User: The target is a deazaflavin-dependent oxidoreductase of the nitroreductase family, from Amycolatopsis.

Target sequence: MDVRAMNAEMTAKLIDAPAEPPPEGGYALRVVETRGRRTGEPRRVPLAVVARDGGQYLVSPVRDRDWVENLLATPECALLSDGRREECRADPAGGGEAAGVVAAYLAAMSVPWAIRAFPVPQDATPAQILEHLPGMAVFRLSTVDTR

Starting nanobody: QVQLVESGGGLVQAGGSLRLSCAASGRPVSSFDMGWFRQAQGKEREFVATIVGSDGRTYYTNSVKGRFTISRDDATNTVYLQMNSLKPEDTAIYYCAAWKAPPDVEVTGPGVKMYWGQGTQVTVSS

Backbone model:
Amino acid sequence: MDVRAMNAEMTAKLIDAPAEPPPEGGYALRVVETRGRRTGEPRRVPLAVVARDGGQYLVSPVRDRDWVENLLATPECALLSDGRREECRADPAGGGEAAGVVAAYLAAMSVPWAIRAFPVPQDATPAQILEHLPGMAVFRLSTVDTR
Amino acid sequence: QVQLVESGGGLVQAGGSLRLSCAASGRPVSSFDMGWFRQAQGKEREFVATIVGSDGRTYYTNSVKGRFTISRDDATNTVYLQMNSLKPEDTAIYYCAAWKAPPDVEVTGPGVKMYWGQGTQVTVSS
């Protein structure tokens, strides 16, 4: 299965779907729009937004994904759903905060190939997750205040 | 191509046990990620358990952890789901599934090609 075709199909489904907020300790699917690191053009990818301790986060099981590199270069991004656009900034998270987000993701994620991609067991301890964080990526999302 | 046939469903009282079997033909089960999904009446099909083809790691949905065990027998080309401490909310049609996990993919929806069995009914009475 072509990865780009799968992402494009899921993107099309999510952009018009109702936007349910992620429950605390759970996730909701959103289309995330980033700027291409090399081209500056918009890039869209369907991702889980994890809610934890009043924050919202993006998680990658591996650091070398295109959307991760795009956000590291240009942290301004948008969440798309229900025909709406929410302007955001994605800042890297680390340490105990990031380990907790990964643990919440693994506990809540119901898509087996998403769980499988992580280099830790589903029931990994915070210490095991911390050990593997350099190979992963976690971003904290914040709303851009445009008054 | 792979064909999957489930068996072992039935009626059981709460607290009881059942073992589901998924006999595969056409391709080795170890060449796929394999799993169990279930669908209760009026609900969407949901993930239950998976076993990774390449290394045998297992994953479970939260509601079945500690009660259900997925396993694989490569010699008989069969995947099993041992279900213990069954509850009425476990009542569903259980489906065996096989898929190739796509590399380097953030796919959270139905884009992965799935091979499905016909399903086997599990009914847990109170």
């Amino acid at each position: 299965m072509d990865v780009r075709a799968m992402n494009a199909e899921m993107t099309a489904k999510l952009i018009d779907a109702p936007a349910e907020p992620p429950p605390e300790g759970g996730y909701a699917l959103r289309v995330v729009e980033t700027r291409g690191r090399r081209t500056g053009e918009p890039r869209r990818v369907p991702l889980a937004v994890v809610a934890r301790d009043g924050g919202q986060y993006l998680v990658s099981p591996v650091r070398d994904r295109d959307w991760v590199e795009n956000l590291l270069a240009t942290p301004e991004c948008a969440l798309l759903s229900d025909g709406r656009r929410e302007e955001c900034r994605a800042d890297p998270a680390g340490g105990g905060e990031a380990a907790g987000v990964v643990a919440a993701y693994l506990a809540a994620m119901s898509v087996p190939w998403a769980i499988r991609a992580f280099p830790v067991p589903q029931d990994a301890t915070p210490a095991q997750i911390l050990e593997h964080l350099p190979g992963m990526a976690v971003f904290r999302l914040s709303t851009v205040d445009t008054r | 191509q792979v064909q999957l046939v489930e068996s072992g469903g039935g009626l059981v009282q709460a607290g009881g046990s059942l073992r589901l079997s998924c006999a595969a033909s056409g391709r080795p089960v170890s060449s796929f990620d394999m799993g169990w999904f279930r669908q209760a009446q009026g609900k969407e099909r949901e993930f239950v358990a998976t076993i990774v083809g390449s290394d045998g790691r297992t994953y479970y949905t939260n509601s079945v952890k500690g009660r259900f065990t997925i396993s694989r027998d490569d010699a008989t080309n069969t995947v099993y789901l041992q279900m213990n401490s069954l509850k009425p909310e476990d009542t569903a049609i259980y489906y065996c599934a096989a898929w190739k996990a796509p590399p380097d993919v953030e796919v959270t929806g139905p884009g992965v090609k799935m091979y499905w069995g016909q399903g086997t009914q599990v009914t847990v009475s109170s």

Where does the nanobody sit?

Expert: Numbering each chain sequentially, its CDR2 and framework lie against the target's Pro112 to Arg116 helix and neighboring loops. CDR3 also reaches the target's N-terminal helix, Leu47 in a strand and Arg65 in a loop. All structures here, and all verdicts on binding, come from computation rather than measurement.

User: What does T50M/V105E, in CDR2 and CDR3, do?

Expert: It is predicted to weaken binding. The binder's Thr50 rests against the target's Pro112, and its Val105 against the target's Val3 and Met6. The mutant has no reliable pose, so new contacts are unknown. A longer side chain by the proline or a charge in a nonpolar spot could be responsible. The starting design stays the current lead.

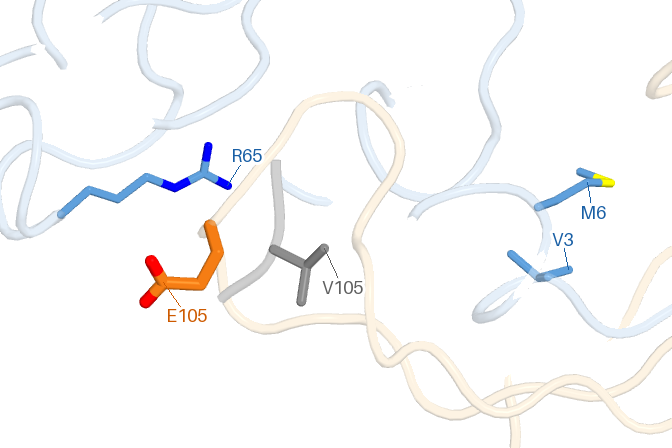
V105E near the target's Val3, Met6 and Arg65, with the old side chain gray, the new one orange and target residues blue. Throughout, dashed lines are the polar contacts of just the one model drawn; the text follows the consensus of the predictions, so the two can differ.

User: And Y59L/W99E, also in CDR2 and CDR3?

Expert: Binding is predicted to weaken sharply, so neither change is kept. The binder's Tyr59 lies against the target's Ile115, Arg116 and Gln122, while its Trp99 covers the target's Pro112 and Trp113. The mutant cannot be placed with confidence. Losing both aromatic rings and putting a carboxylate by a hydrophobic patch may be costly, but the effects cannot be separated.

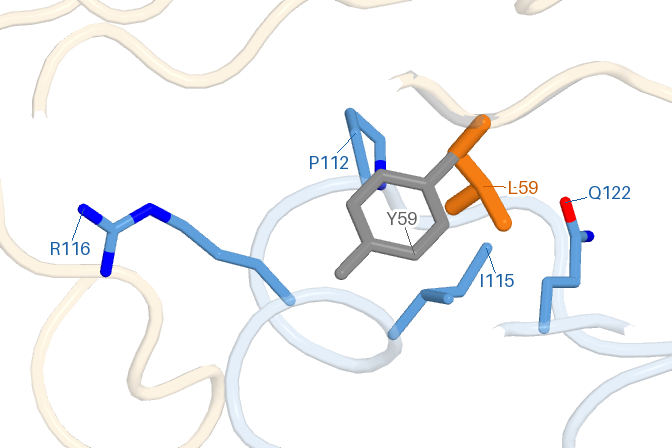
Y59L, laid onto the earlier design's pose, with the target's Pro112, Ile115, Arg116 and Gln122.

User: What about D33R/E106Q, in CDR1 and CDR3?

Expert: This pair is predicted to weaken binding greatly and is dropped. The binder's Asp33 forms a salt bridge with the target's Arg116, and its Glu106 forms one with the target's Arg65. No trustworthy pose emerges, but reversing one charge and neutralizing the other plausibly spoils the match with these arginines.

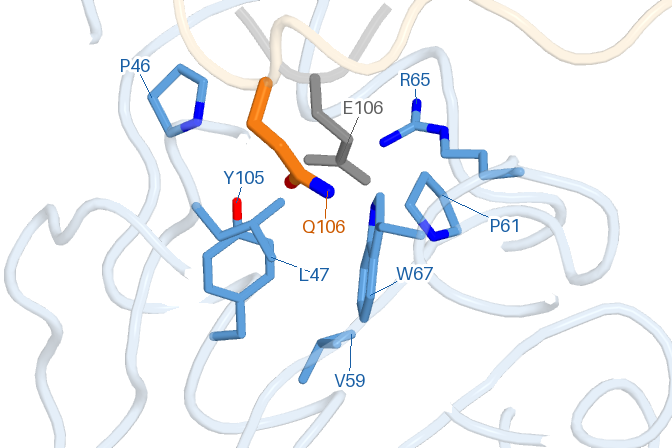
E106Q among target residues including Leu47, Arg65 and Trp67.

User: How does P103H/P110A, within CDR3, fare?

Expert: It is predicted to strengthen binding and becomes the current lead. The binder's His103 only grazes the target's Val3, as the proline does. Its Ala110 brushes the target's Met10, where proline brushes Met10 and Lys13. The salt bridge from the binder's Asp104 to the target's Arg65 even disappears. Contacts do not explain the gain, though removing prolines may let the loop settle differently.

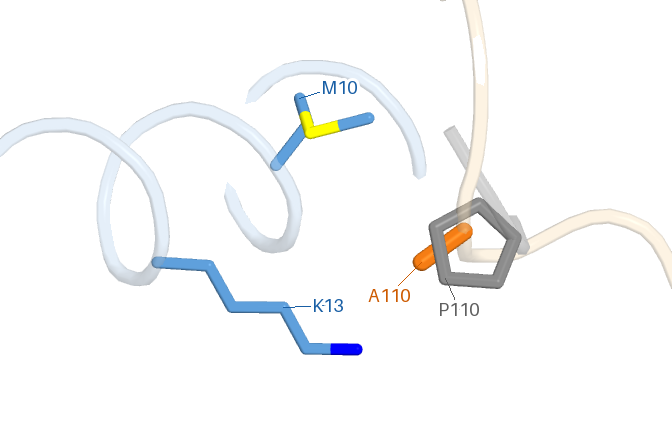
P110A beside the target's Met10 and Lys13.

User: What happens with T108S in CDR3?

Expert: The change is predicted to strengthen binding, and it carries forward. Threonine contacts the target's Leu29 and Val111, whereas serine, in a shifted pose, meets Met10 and Pro46. The binder's Arg57 and Tyr59 gain hydrogen bonds to the target's backbone at Phe118 and Val120 respectively, and its His103 backbone bonds to the target's Arg65.

The binder's Arg57 also escapes the like charge of the target's Arg116, although some packing by the binder's Tyr59 and Trp99 is lost. Removing a methyl group seems to allow better seating overall.

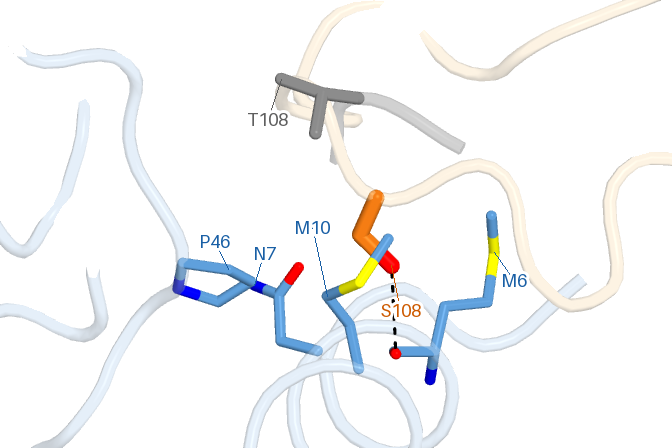
T108S, with the old binder laid onto the new pose, near the target's Met6, Asn7, Met10 and Pro46.

User: And V52L in CDR2?

Expert: Stronger binding is predicted, making this mutant the current lead. Both side chains lean on the target's Arg116, whose nonpolar stem may suit leucine's longer reach. The binder's Arg57 adds a hydrogen bond to the target's Val120 backbone, while its Asp33 loses packing against that same Arg116.

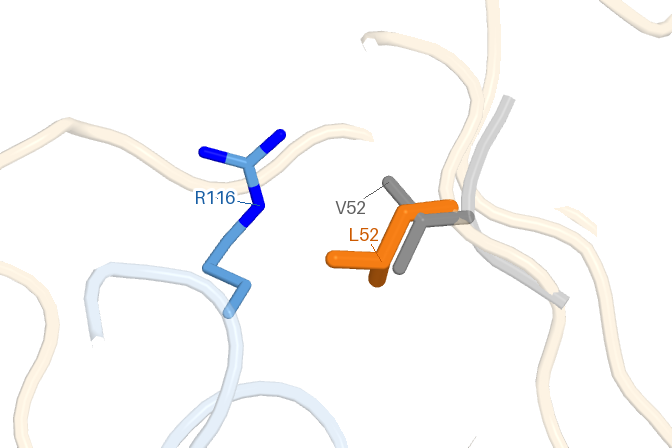
V52L next to the target's Arg116.

User: What comes of E106N/S108N in CDR3?

Expert: Together they are predicted to weaken binding severely, so the current lead stands. The binder's Glu106 has a salt bridge with the target's Arg65 and hydrogen bonds with Trp67 and Trp113. Asn106 hydrogen-bonds to Arg65 and Trp67 but offers no charge. The binder's Asn108 gives up serine's hydrogen bond to the target's Asn7, touches Met6 and Met10, and makes a backbone bond to Trp113, which the binder's Val107 loses. The missing salt bridge is a likely cost, though either change may contribute.

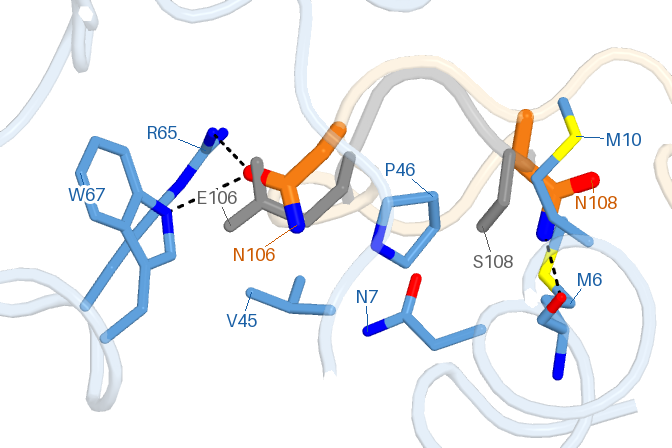
E106N/S108N with the target's Met6, Asn7, Met10, Arg65 and Trp67.

User: How about E106Y/G109K in the same loop?

Expert: The prediction is much weaker binding, and the pair is discarded. Tyrosine cannot reproduce the salt bridge from the binder's Glu106 to the target's Arg65. Lysine adds bulk and charge where the binder's Gly109 just skims the target's Met6 and Trp113. Without a dependable pose, both explanations remain conjecture.

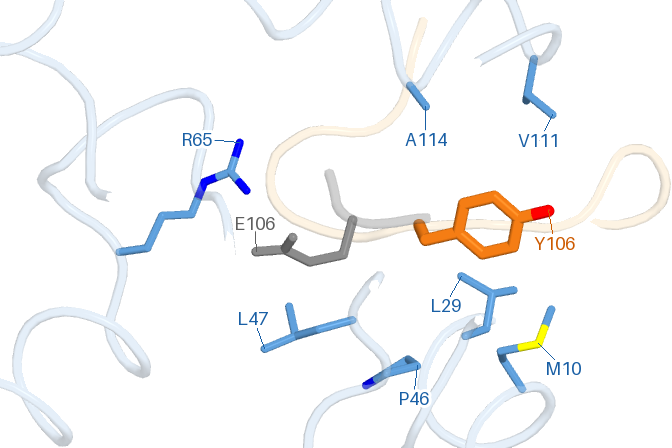
E106Y amid target residues including Pro46, Leu47 and Arg65.

User: What does D104V/G111L do to CDR3?

Expert: It is predicted to weaken binding substantially and is set aside. The binder's Asp104 has only marginal contact with the target's Arg65, as does its Gly111 with the target's Val3. The mutant's placement is uncertain, and such faint contacts do not account for the loss. These residues may instead support the loop's shape.

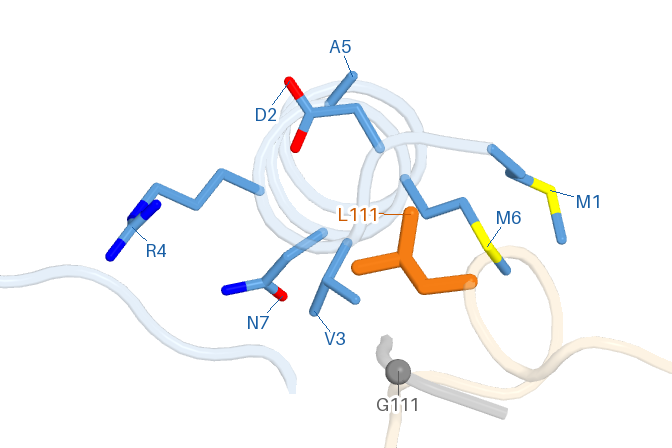
G111L, laid onto the earlier design's pose, beside the target's Met1 through Asn7.

User: And Y59M alone, in CDR2?

Expert: Methionine is predicted to weaken binding markedly, so the current lead keeps tyrosine. Both touch the target's Ile115 and Gln122, but methionine lacks tyrosine's hydrogen bond to the target's Val120 backbone. The binder's Val105 and Glu106 also lose backbone bonds, despite some new packing elsewhere in CDR3. Nonpolar contact alone appears insufficient at this position.

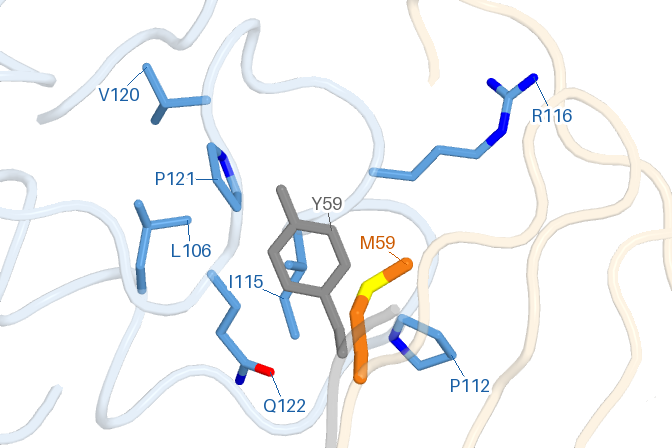
Y59M with target residues including Ile115, Val120 and Gln122.

User: What about V105A in CDR3?

Expert: It is predicted to leave binding essentially unchanged, and valine stays. Alanine retains both the backbone hydrogen bond to the target's Arg65 and the contact with Trp113. The binder's Trp99 also regains contact with that tryptophan. Valine's extra methyl groups apparently add little.

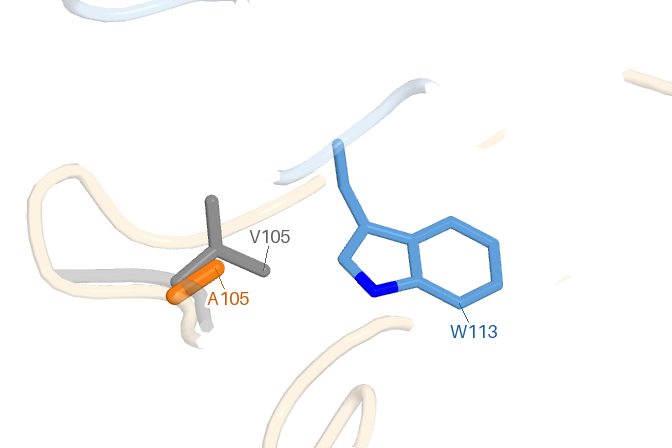
V105A against the target's Trp113.

User: How does E106I in CDR3 turn out?

Expert: Binding is predicted to weaken drastically, and the change is not retained. Glutamate's salt bridge to the target's Arg65 and hydrogen bonds to Trp67 and Trp113 give way to glancing contacts around Pro46, Leu47 and Arg65. The binder's Val105 and Ser108 lose hydrogen bonds too. This single change supports the inference that the position needs an acid, consistent with the paired mutants carrying glutamine, asparagine or tyrosine.

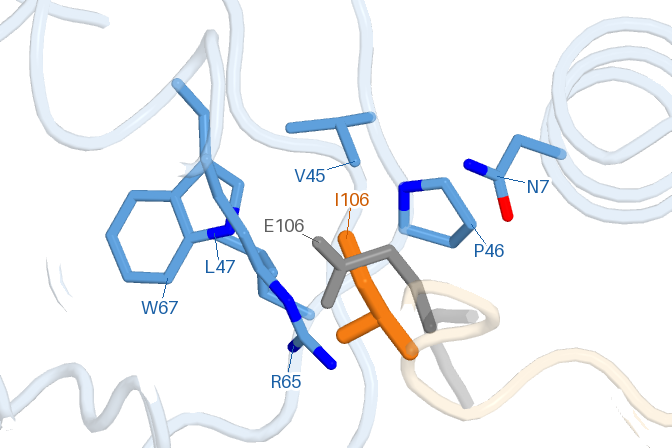
E106I near the target's Pro46, Leu47, Arg65 and Trp67.

User: What is the outcome of Y59H/W99I, in CDR2 and CDR3?

Expert: The pair is predicted to strengthen binding and becomes the current lead. The binder's His59 keeps tyrosine's contacts with the target's Ile115 and Gln122, adds Leu106, and hydrogen-bonds to the target's backbone at Met109 instead of Val120. The binder's Ile99 sits against the target's Pro112, as tryptophan does. Nearby, the binder's Leu52 and Ala101 gain packing, while its His103 loses a backbone bond.

Neither change can take sole credit. Still, histidine offers a hydrogen-bonding ring, unlike leucine or methionine, and isoleucine stays nonpolar, unlike glutamate.

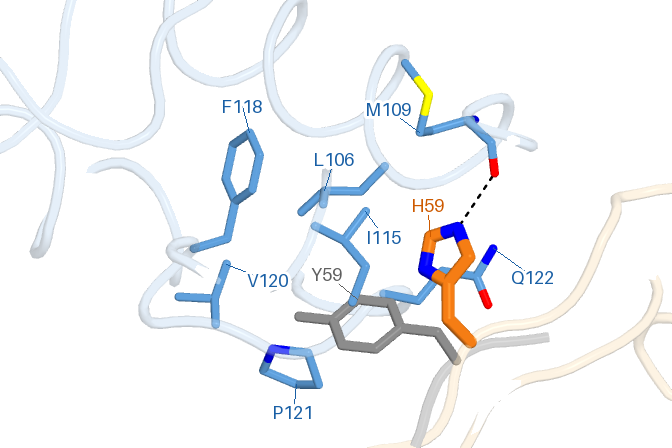
Y59H with target residues including Leu106, Met109, Ile115, Val120 and Gln122.

User: And S108A in CDR3?

Expert: It is predicted to weaken binding considerably, so serine remains. Serine hydrogen-bonds to the target's Asn7 and touches Pro46, while alanine touches Met10 and Pro46 without that bond. The binder's His59 also loses contact with the target's Leu106. The missing hydroxyl may matter, though contacts shift elsewhere too.

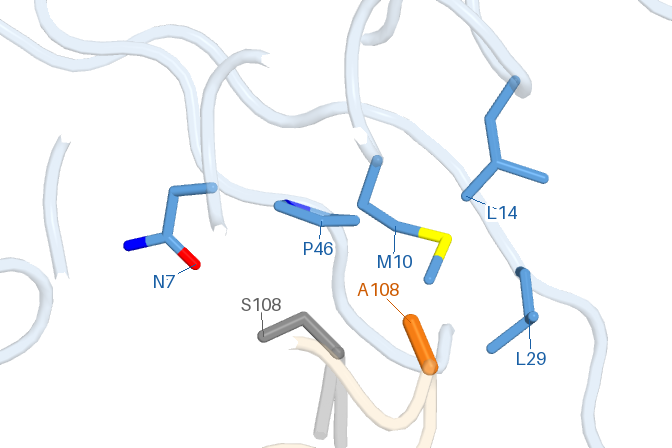
S108A near the target's Asn7, Met10 and Pro46.

User: What does S108G do there?

Expert: Glycine is predicted to preserve binding at about the same level, and the current lead is unchanged. It only skirts the target's Asn7, Met10, Pro46 and Trp113, while the binder's Glu106 gains contact with the target's Val45. Serine's hydrogen bond is therefore not indispensable. Glycine's flexibility might compensate in a way alanine cannot, but the contacts do not settle this.

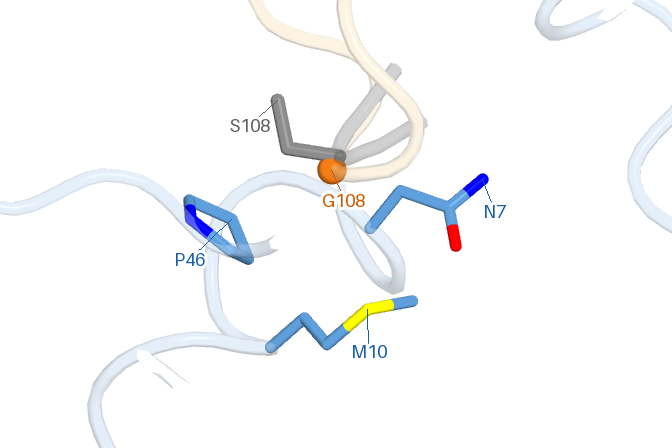
S108G beside the target's Asn7, Met10 and Pro46.

User: Which design is best overall?

Expert: The one carrying V52L/Y59H/W99I/P103H/T108S/P110A. It is predicted to bind far more strongly than the starting nanobody, with a confidently modelled interface.

Final sequence: QVQLVESGGGLVQAGGSLRLSCAASGRPVSSFDMGWFRQAQGKEREFVATILGSDGRTHYTNSVKGRFTISRDDATNTVYLQMNSLKPEDTAIYYCAAIKAPHDVEVSGAGVKMYWGQGTQVTVSS

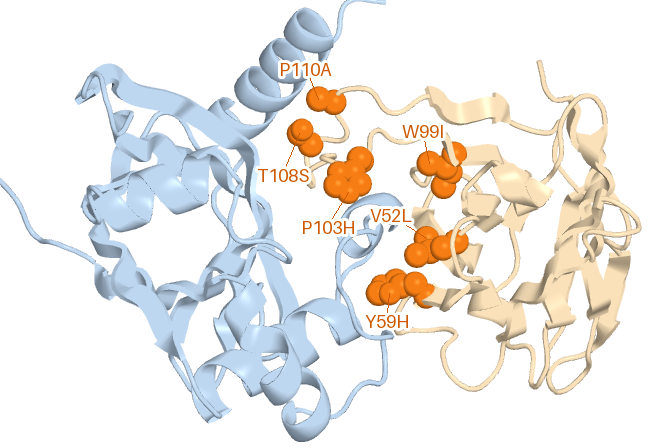
The whole final complex, with the target pale blue, the binder pale orange and side chains that differ from the start as orange spheres.

User: What does this target want from a binder?

Expert: The predictions favor acids facing its arginines, most clearly the binder's Glu106 at the target's Arg65, and probably the binder's Asp33 at the target's Arg116. They also favor nonpolar cover for the target's Pro112 to Arg116 helix, supplied by the binder's Phe47, Leu52, Ile99 and Val107. The binder's Arg57 and a polar ring at its position 59 reach the target's exposed backbone.

Within CDR3, serine or glycine suits position 108, valine or alanine suits 105, and replacing the prolines at 103 and 110 together is favored. The predictions argue against losing the acid at binder position 106, methionine at 59 and alanine at 108. More tentatively, since the evidence comes from paired changes, they disfavor acids at 99 or 105 and bulky replacements for the glycines at 109 and 111.